# Fitting a Minibinder to the YcgL Domain Protein ACIAD2309

The surface that the binder covered on the YcgL domain-containing protein ACIAD2309 consisted of β-strands and their neighbouring loops, with nonpolar and aromatic side chains lying among charged ones.

Target sequence: MHCDIYRSSKKDEMYLYIARPDYPNDDVEGQDPLENVPEGIRTVFGKPTFVMHLELSQSRKLARVNVLHVLDSLQTKGFFIQMPPEGFINPSDEPEGLRGA

Starting sequence of the 93-residue minibinder: GEISASRFLRDFSRVFGAVTDPRVSPARAARARRRFLRRNGRSPAARQLYRAALNGDRRKMRRYLRRLLRTLSRDDAERVADAFRIQFGIRVQ

This is the structural model for those sequences.
């Protein structure tokens, strides 16, 4: 599953993954990438800033989310929202081990 | 050597996607690694970050990511930083 990932203008480390199921044969030029995102989420998210295109598969590892849950959301809803870590240790304070890959 | 942030991210993601996907042959994985180095290897920070990531060395990844970000525009640095948070949970600053 191909997707485009955007960052929020309103909340650090809040990301939206937008499904691109027909990539590269889809025509997304000039279209609102958040067109299928519910209005409540769009309001909280604010203006999207493009981060990257990514091809996801069940073998891809992501740092804070299970890729199978992301794939399911992209397939059923056309988007996945990743919330920032609340009350979590600051990135500079990682106590031990790796966070992801 | 200055590098393209978009090219770097695409090439880097292919290397680390190939490492974790058992359906990718060793030959295909080797091609992804060679392409990364050919297209991005003129940047010392990009090479060092690549090697740190292959070794799973998060402290070196953070160090060399910080060095790479200093060679990029503000907008490109933010994009690359976001990409490493998303894929690896690495944070700098």
């Amino acid at each position: 599953m191909h997707c485009d990932i955007y960052r929020s203008s309103k909340k650090d480390e809040m990301y939206l993954y937008i499904a691109r199921p027909d990539y590269p044969n889809d025509d997304v030029e000039g279209q609102d990438p958040l067109e299928n995102v519910p209005e409540g989420i769009r309001t909280v998210f604010g203006k999207p800033t493009f981060v990257m295109h990514l091809e996801l598969s069940q073998s891809r590892k992501l740092a804070r989310v299970n890729v199978l849950h992301v794939l399911d959301s992209l397939q059923t809803k056309g988007f996945f929202i990743q919330m920032p870590p609340e009350g979590f240790i600051n990135p500079s304070d990682e106590p031990e081990g790796l966070r992801g890959a | 050597g200055e590098i393209s942030a978009s090219r770097f991210l695409r090439d880097f993601s292919r290397v680390f996607g190939a490492v974790t996907d058992p359906r990718v042959s060793p030959a295909r994985a080797a091609r992804a690694r060679r392409r990364f180095l050919r297209r991005n290897g003129r940047s010392p920070a990009a090479r060092q970050l690549y090697r740190a990531a292959l070794n799973g060395d998060r402290r070196k990844m953070r160090r060399y990511l910080r060095r790479l970000l200093r060679t990029l525009s503000r907008d490109d640095a933010e994009r690359v930083a976001d990409a490493f948070r998303i894929q690896f949970g690495i944070r700098v600053q």

All structures and changes in binding described here came from computation, not measurement.

At the start, binder helix 5 lay against the target's strands, while helix 1 and a loop reached target Arg60 and Ser59. Mutations were always in the binder, and each mutant was built from and compared with the best design so far, called the reference.

## The strand surface and the Arg60 loop

When Arg79 to Met and Asp82 to Leu were applied in helix 5, contact with the target was predicted to weaken greatly. Arg79 had hydrogen-bonded to the backbone of target Val51, while Asp82 had formed a salt bridge with target Arg7 and a hydrogen bond with Tyr15. Nonpolar side chains cannot supply these bonds, which may explain why the mutant could not be placed reliably on the target.

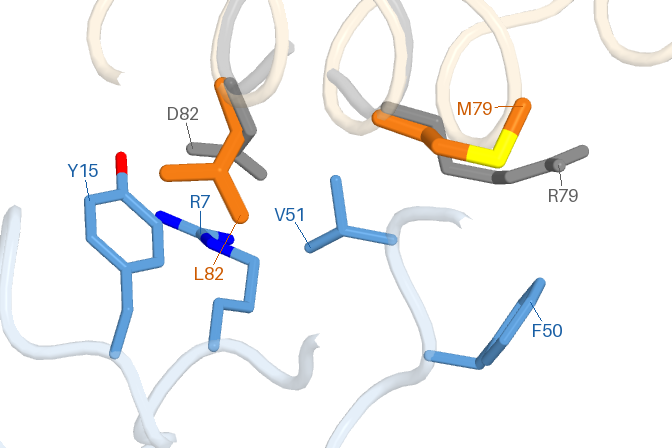
Arg79 to Met and Asp82 to Leu overlaid on the reference pose, with old side chains gray, new ones orange, and target Arg7, Tyr15, Phe50 and Val51 blue. The close-ups each come from a single predicted structure, whose polar contacts are dashed; the text follows the consensus of the predictions, so the two can differ.

The mutant carrying Ser13 to Tyr in helix 1 and Asp21 to Leu in a loop was classed as strongly lowering predicted affinity. Ser13 had made a backbone hydrogen bond to target Arg60. The tyrosine lay against target Leu54 and Arg60 and hydrogen-bonded to Arg60 and the Glu55 backbone, but the binder shifted, and its Val19 met target Ser59 in place of residue 21. The new contacts apparently did not compensate for this rearrangement.

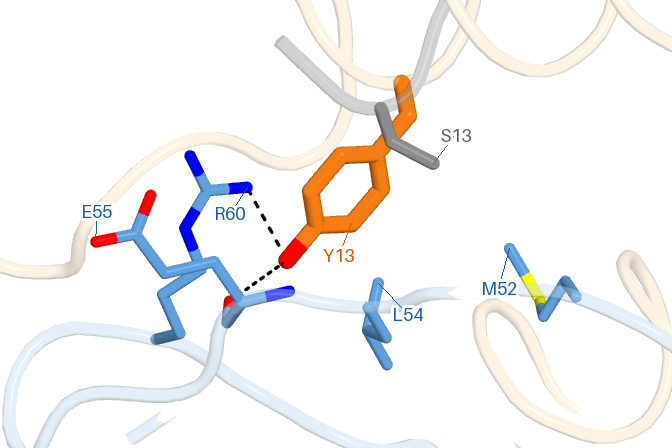
Ser13 to Tyr beside target Met52, Leu54, Glu55 and Arg60.

Against the target, the mutant with Leu9 to Trp and Asp82 to Phe was predicted to perform far worse than the reference. Leu9, in helix 1, had only grazed target Val51, whereas Asp82 had bonded to target Arg7 and Tyr15. No dependable binding arrangement emerged, perhaps because of the lost carboxylate, the added bulk, or both.

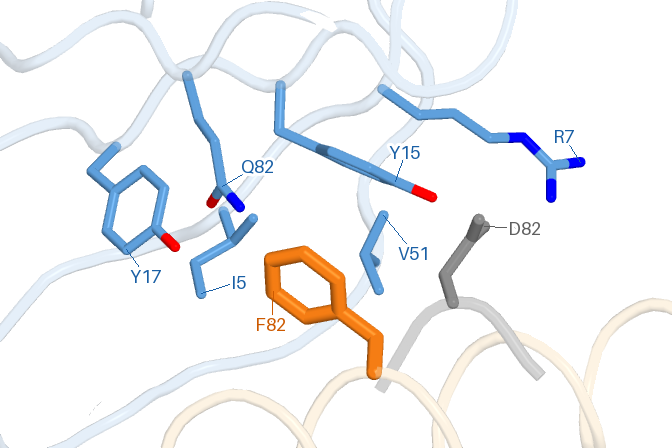
Asp82 to Phe near target Ile5, Arg7, Tyr15, Tyr17 and Val51.

In the mutant with Ala83 to Met and Gly89 to Ile, the modelled interaction was greatly weakened. Residue 83 in helix 5 still rested on target Met52, and loop residue 89 still brushed target Ala63. However, the binder moved, losing the bonds from its Arg79 to target Val51 and from its Arg91 to target Glu13. A longer side chain at position 83 may have pushed the helix out of place.

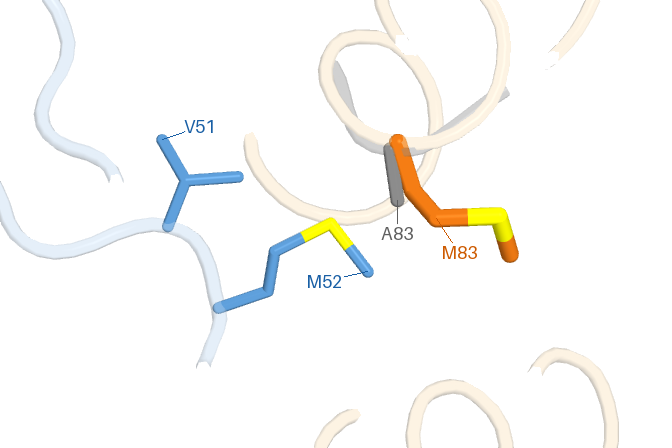
Ala83 to Met beside target Val51 and Met52.

Binding was next computed for Arg10 to Leu with Ser13 to Asn, both in helix 1, and the result was a large gain over the reference. Asn13 kept the backbone hydrogen bond to target Arg60 and added contact with Leu54, while binder Ile86 gained contact with target Met52. Residue 10 had no lasting partner before or after. The contacts thus pointed to the asparagine, although this mutant did not separate the two mutations. Both were carried into the new reference.

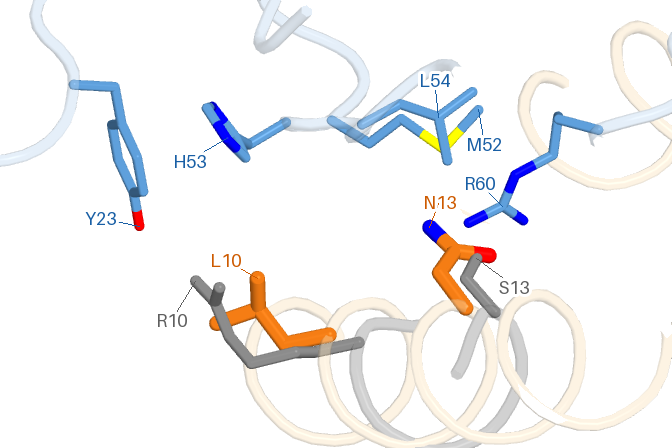
Ser13 to Asn and Arg10 to Leu with target Tyr23, Met52, His53, Leu54 and Arg60.

## Helix 5 and its charged neighbours

The predicted effect of Ile86 to Lys with Gln87 to Met was to weaken binding severely. Ile86 had nestled against target Ile5, Tyr15 and Met52, and Gln87 had touched target Met52 and hydrogen-bonded to Arg60. Both also made backbone hydrogen bonds with the backbone of target Ala63. The mutant had no convincing position on the target, plausibly because it brought a charge to a nonpolar patch and removed a polar bond beside it.

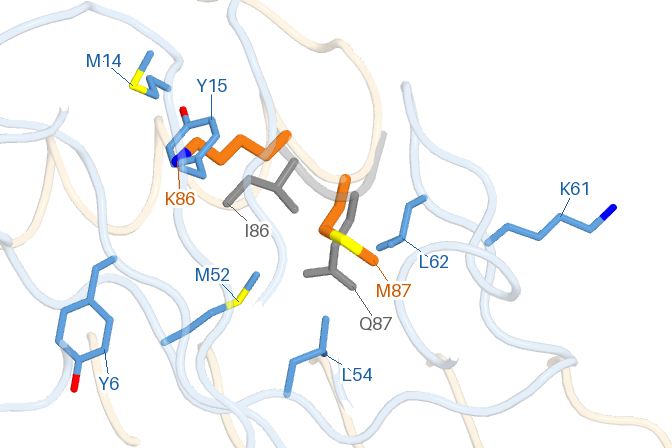
Ile86 to Lys and Gln87 to Met overlaid on the reference pose, near target Tyr15, Met52, Leu54 and Leu62.

When Arg79 to Tyr and Arg91 to Ile were introduced, binding was expected to become much weaker. Arg79 had bonded to the backbone of target Val51, and Arg91, in the loop after helix 5, had formed a salt bridge with target Glu13. Losing these interactions may have been costly, but the mutant's placement was too uncertain to show what the replacements did.

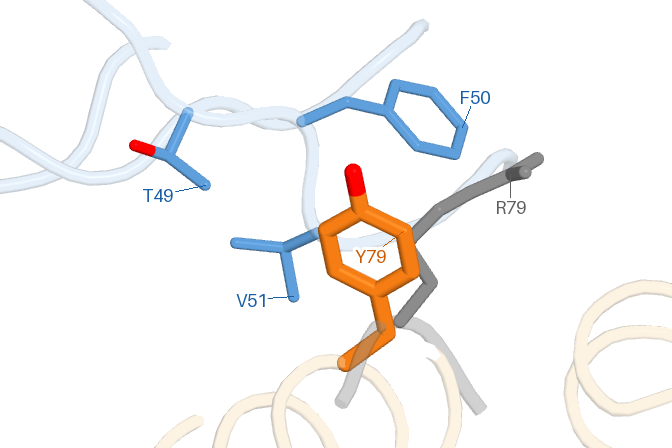
Arg79 to Tyr beside target Thr49, Phe50 and Val51.

The mutant combining Asn55 to Asp in helix 3 with Glu78 to Arg in helix 5 was predicted to be affinity-enhancing. Residue 55 made no persistent target contact in either form. Glu78 had formed a salt bridge with target Arg7, whereas Arg78 lay against that residue despite their like charges, and binder Arg85 lost a hydrogen bond to target Tyr15. Arginines can stack through their flat guanidinium groups, but the contacts did not clearly explain the gain. Both mutations entered the reference.

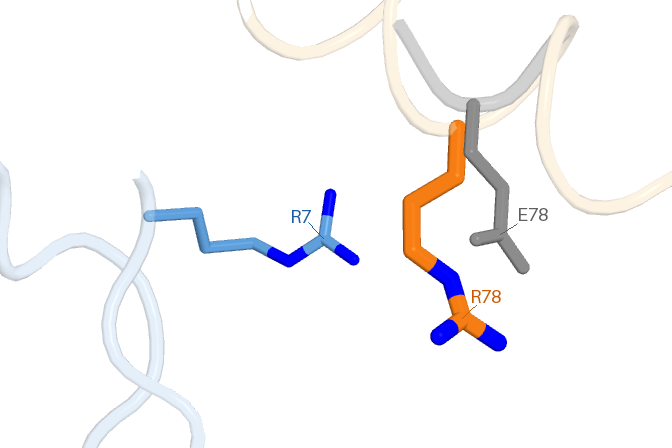
Glu78 to Arg beside target Arg7.

The mutant with Leu9 to Trp and Arg79 to Phe performed far worse than this reference in predicted binding. Leu9 had skimmed target Val51 and Met52, and Arg79 in this reference leaned on Val51. The aromatic rings may have crowded that strand, although no trustworthy model of the complex was available to confirm it.

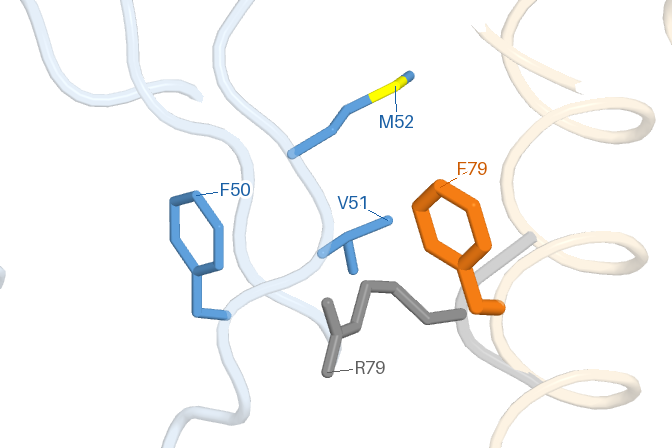
Arg79 to Phe beside target Phe50, Val51 and Met52.

For Arg78 to Asp with Arg91 to Pro, the computed result was a loss of binding relative to the reference. Asp78 failed to engage target Arg7 despite its complementary charge, and Pro91 gave up the salt bridge to target Glu13. Either loss could have been responsible.

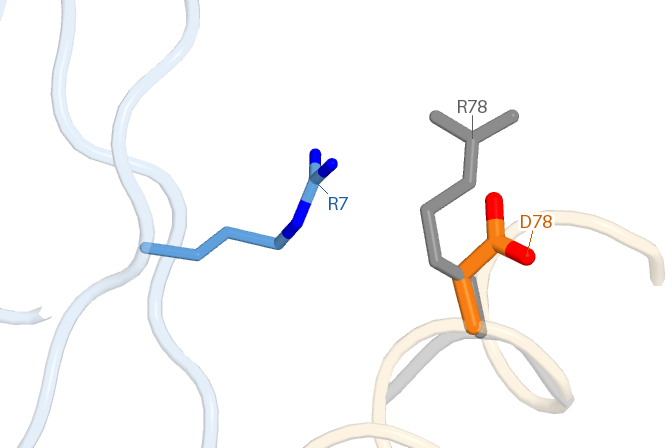
Arg78 to Asp with target Arg7.

## Around target Met52 and Leu54

In the mutant with Asp21 to Asn and Ile86 to Thr, the predicted interaction was much weakened. Asp21 had hydrogen-bonded to target Ser59, but the asparagine only brushed Ser57 and Ser59. Thr86 kept the backbone bond to target Ala63 and contact with Tyr15, yet no longer reached Ile5 or Met52. The smaller, more polar threonine probably filled the patch poorly, though the loosened loop may also have mattered.

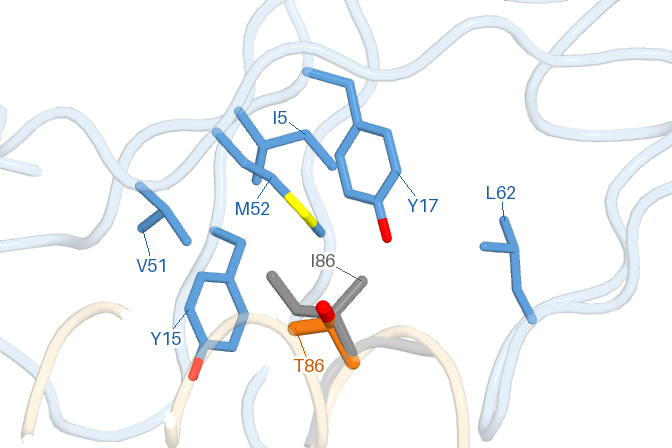
Ile86 to Thr among target Ile5, Tyr15, Tyr17, Val51, Met52 and Leu62.

What Glu2 to Arg and Asn13 to Ser did to modelled binding was weaken it. Loop residue 2 had no stable target partner either way. Ser13 retained the backbone bond to target Arg60 but lacked the asparagine's contact with target Leu54 and its hydrogen bond, present in this reference, to the His53 backbone. Binder Ile86 also lost target Met52. This reversal supported the inference that Asn13 had contributed to the earlier gain.

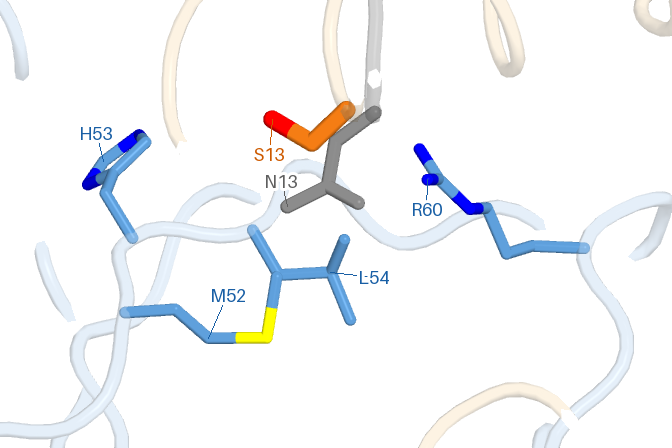
Asn13 to Ser beside target Met52, His53, Leu54 and Arg60.

When Ala83 to Phe and Ile86 to Trp were applied, the hold on the target was predicted to weaken sharply. Phe83 stayed against target Met52, and Trp86 reached target Ile5, Tyr15, Leu54 and Leu62 while touching and hydrogen-bonding to Tyr17. The binder shifted, however, and its Asn13 traded contact with target Leu54 and the backbone bond to Arg60 for other interactions. The large rings seemed to fit only by displacing the binder.

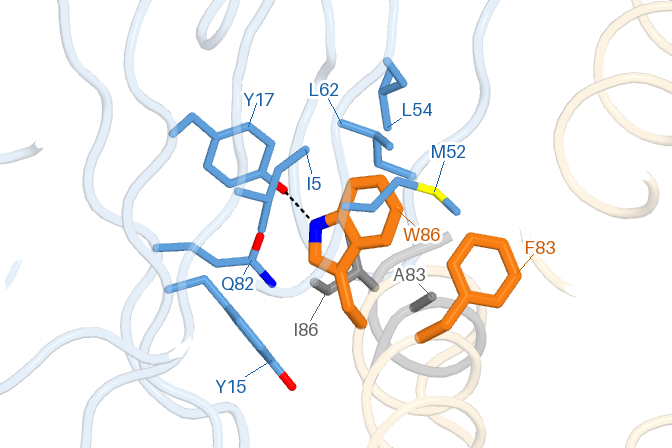
Ile86 to Trp and Ala83 to Phe among target Ile5, Tyr15, Tyr17, Met52, Leu54 and Leu62.

## The polar groups of target Glu13, Tyr15 and Arg60

The mutant with Asp82 to Trp and Arg91 to Lys was predicted to be strongly affinity-lowering. Lysine retained the positive charge that had paired with target Glu13, but tryptophan removed the carboxylate that had joined target Arg7 and Tyr15. As with the other replacements of Asp82, no reliable complex resulted. This suggested a need for the aspartate, although it was never mutated alone.

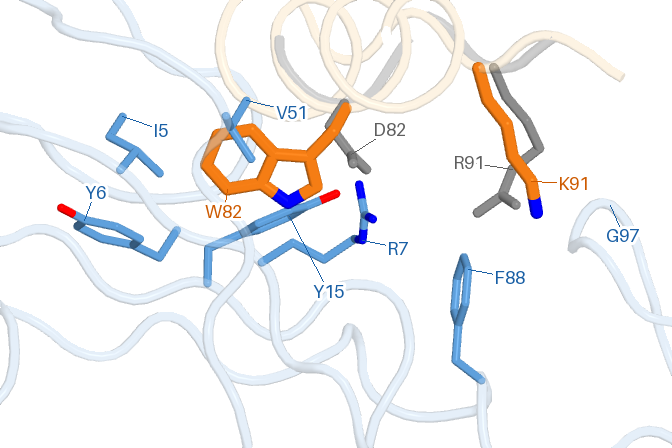
Asp82 to Trp and Arg91 to Lys overlaid on the reference pose, with target Ile5, Arg7, Tyr15 and Val51.

Against the target, the mutant with Arg79 to Pro and Arg85 to Leu, both in helix 5, was predicted to perform on par with the reference. Pro79 still touched target Val51. Leu85 exchanged a salt bridge with target Glu13 for packing against Glu13, Tyr15 and Arg64, while binder Gln87 lost its backbone bond to target Ala63. Gains and losses may have balanced, and the reference was retained.

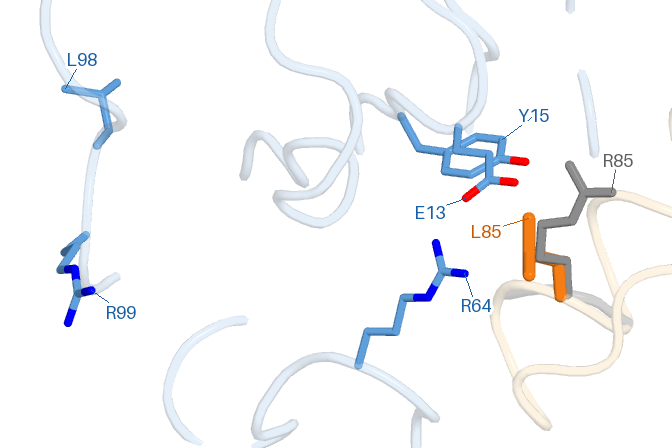
Arg85 to Leu near target Glu13, Tyr15 and Arg64.

In the mutant with Arg85 to Val and Gln87 to Tyr, the computed interaction was greatly weakened. Val85 touched target Glu13 and Tyr15 without a salt bridge, much as leucine had. Tyr87 remained against target Met52 and Leu54 but lost the bonds to Arg60 and Ala63, and binder Asn13 lost its backbone bond to target Arg60. Disruption around that arginine was therefore a plausible cause.

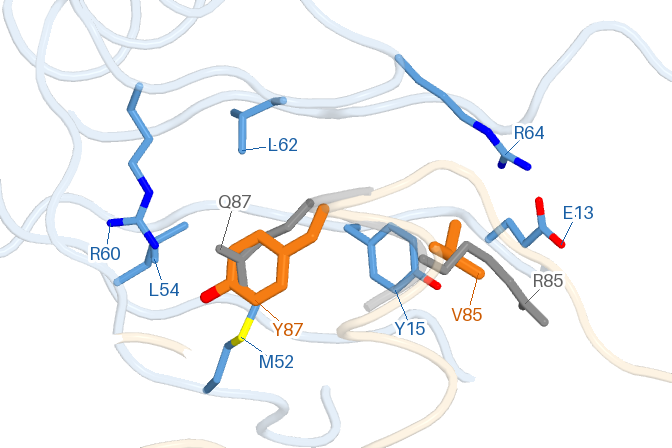
Gln87 to Tyr and Arg85 to Val with target Glu13, Tyr15, Met52, Leu54 and Arg60.

Binding was modelled for Leu9 to Asp with Gln87 to Met, and the result was a large loss relative to the reference. Asp9 only grazed target Val51, and Met87 kept target Met52 while losing Leu54, Arg60 and Ala63. Binder Asn13 again lost its backbone bond to target Arg60, suggesting that Gln87 helped to position that arginine. The new charge at position 9 may have added to the loss.

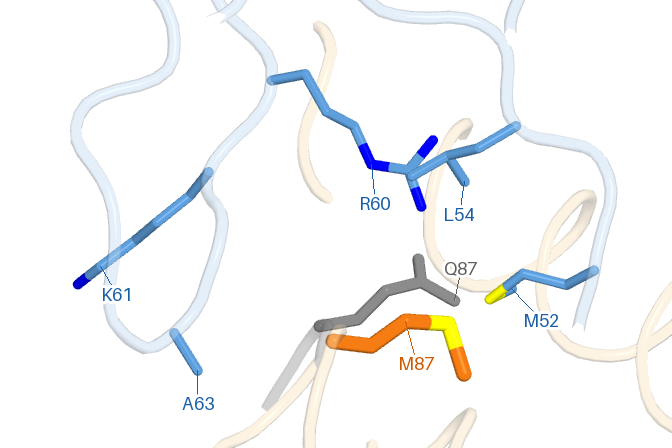
Gln87 to Met near target Met52, Leu54, Arg60, Lys61 and Ala63.

## The interface as a whole

The best design carried Arg10 to Leu, Ser13 to Asn, Asn55 to Asp and Glu78 to Arg. It was predicted to bind far better than the starting design, and its interface was modelled with confidence.

Final sequence: GEISASRFLLDFNRVFGAVTDPRVSPARAARARRRFLRRNGRSPAARQLYRAALDGDRRKMRRYLRRLLRTLSRDDARRVADAFRIQFGIRVQ

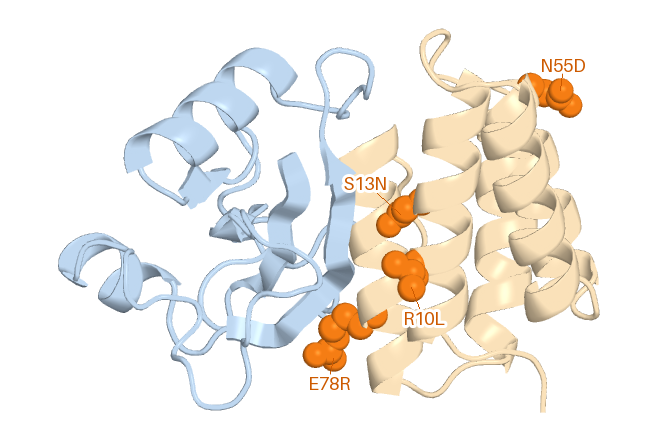
The final complex, with the target pale blue, the binder pale orange, and side chains that differ from the start shown as orange spheres.

The predictions favored a binder whose helix 5 fitted the strands closely. At position 82 this meant aspartate, joining target Arg7 and Tyr15; at 83, a small alanine against target Met52; and at 86, a medium-sized nonpolar isoleucine over target Ile5, Tyr15 and Met52. They also favored amide side chains at binder positions 13 and 87, where asparagine and glutamine engaged target Leu54 and Arg60. At the edges, the preferred design set Arg78 against target Arg7, Asp21 against target Ser59, and Arg91 against target Glu13, while positions 79 and 85 together tolerated proline and leucine.

The predictions disfavored nonpolar residues at binder position 82, added bulk at 83, aromatic rings at 13 or 79, lysine, threonine or tryptophan at 86, and replacement of Gln87 or Leu9. Because mutations always came in pairs, these preferences remained inferences. Overall, the models favored modest additions that preserved the binder's placement and its central hydrogen bonds over large side chains that gained contacts while moving it.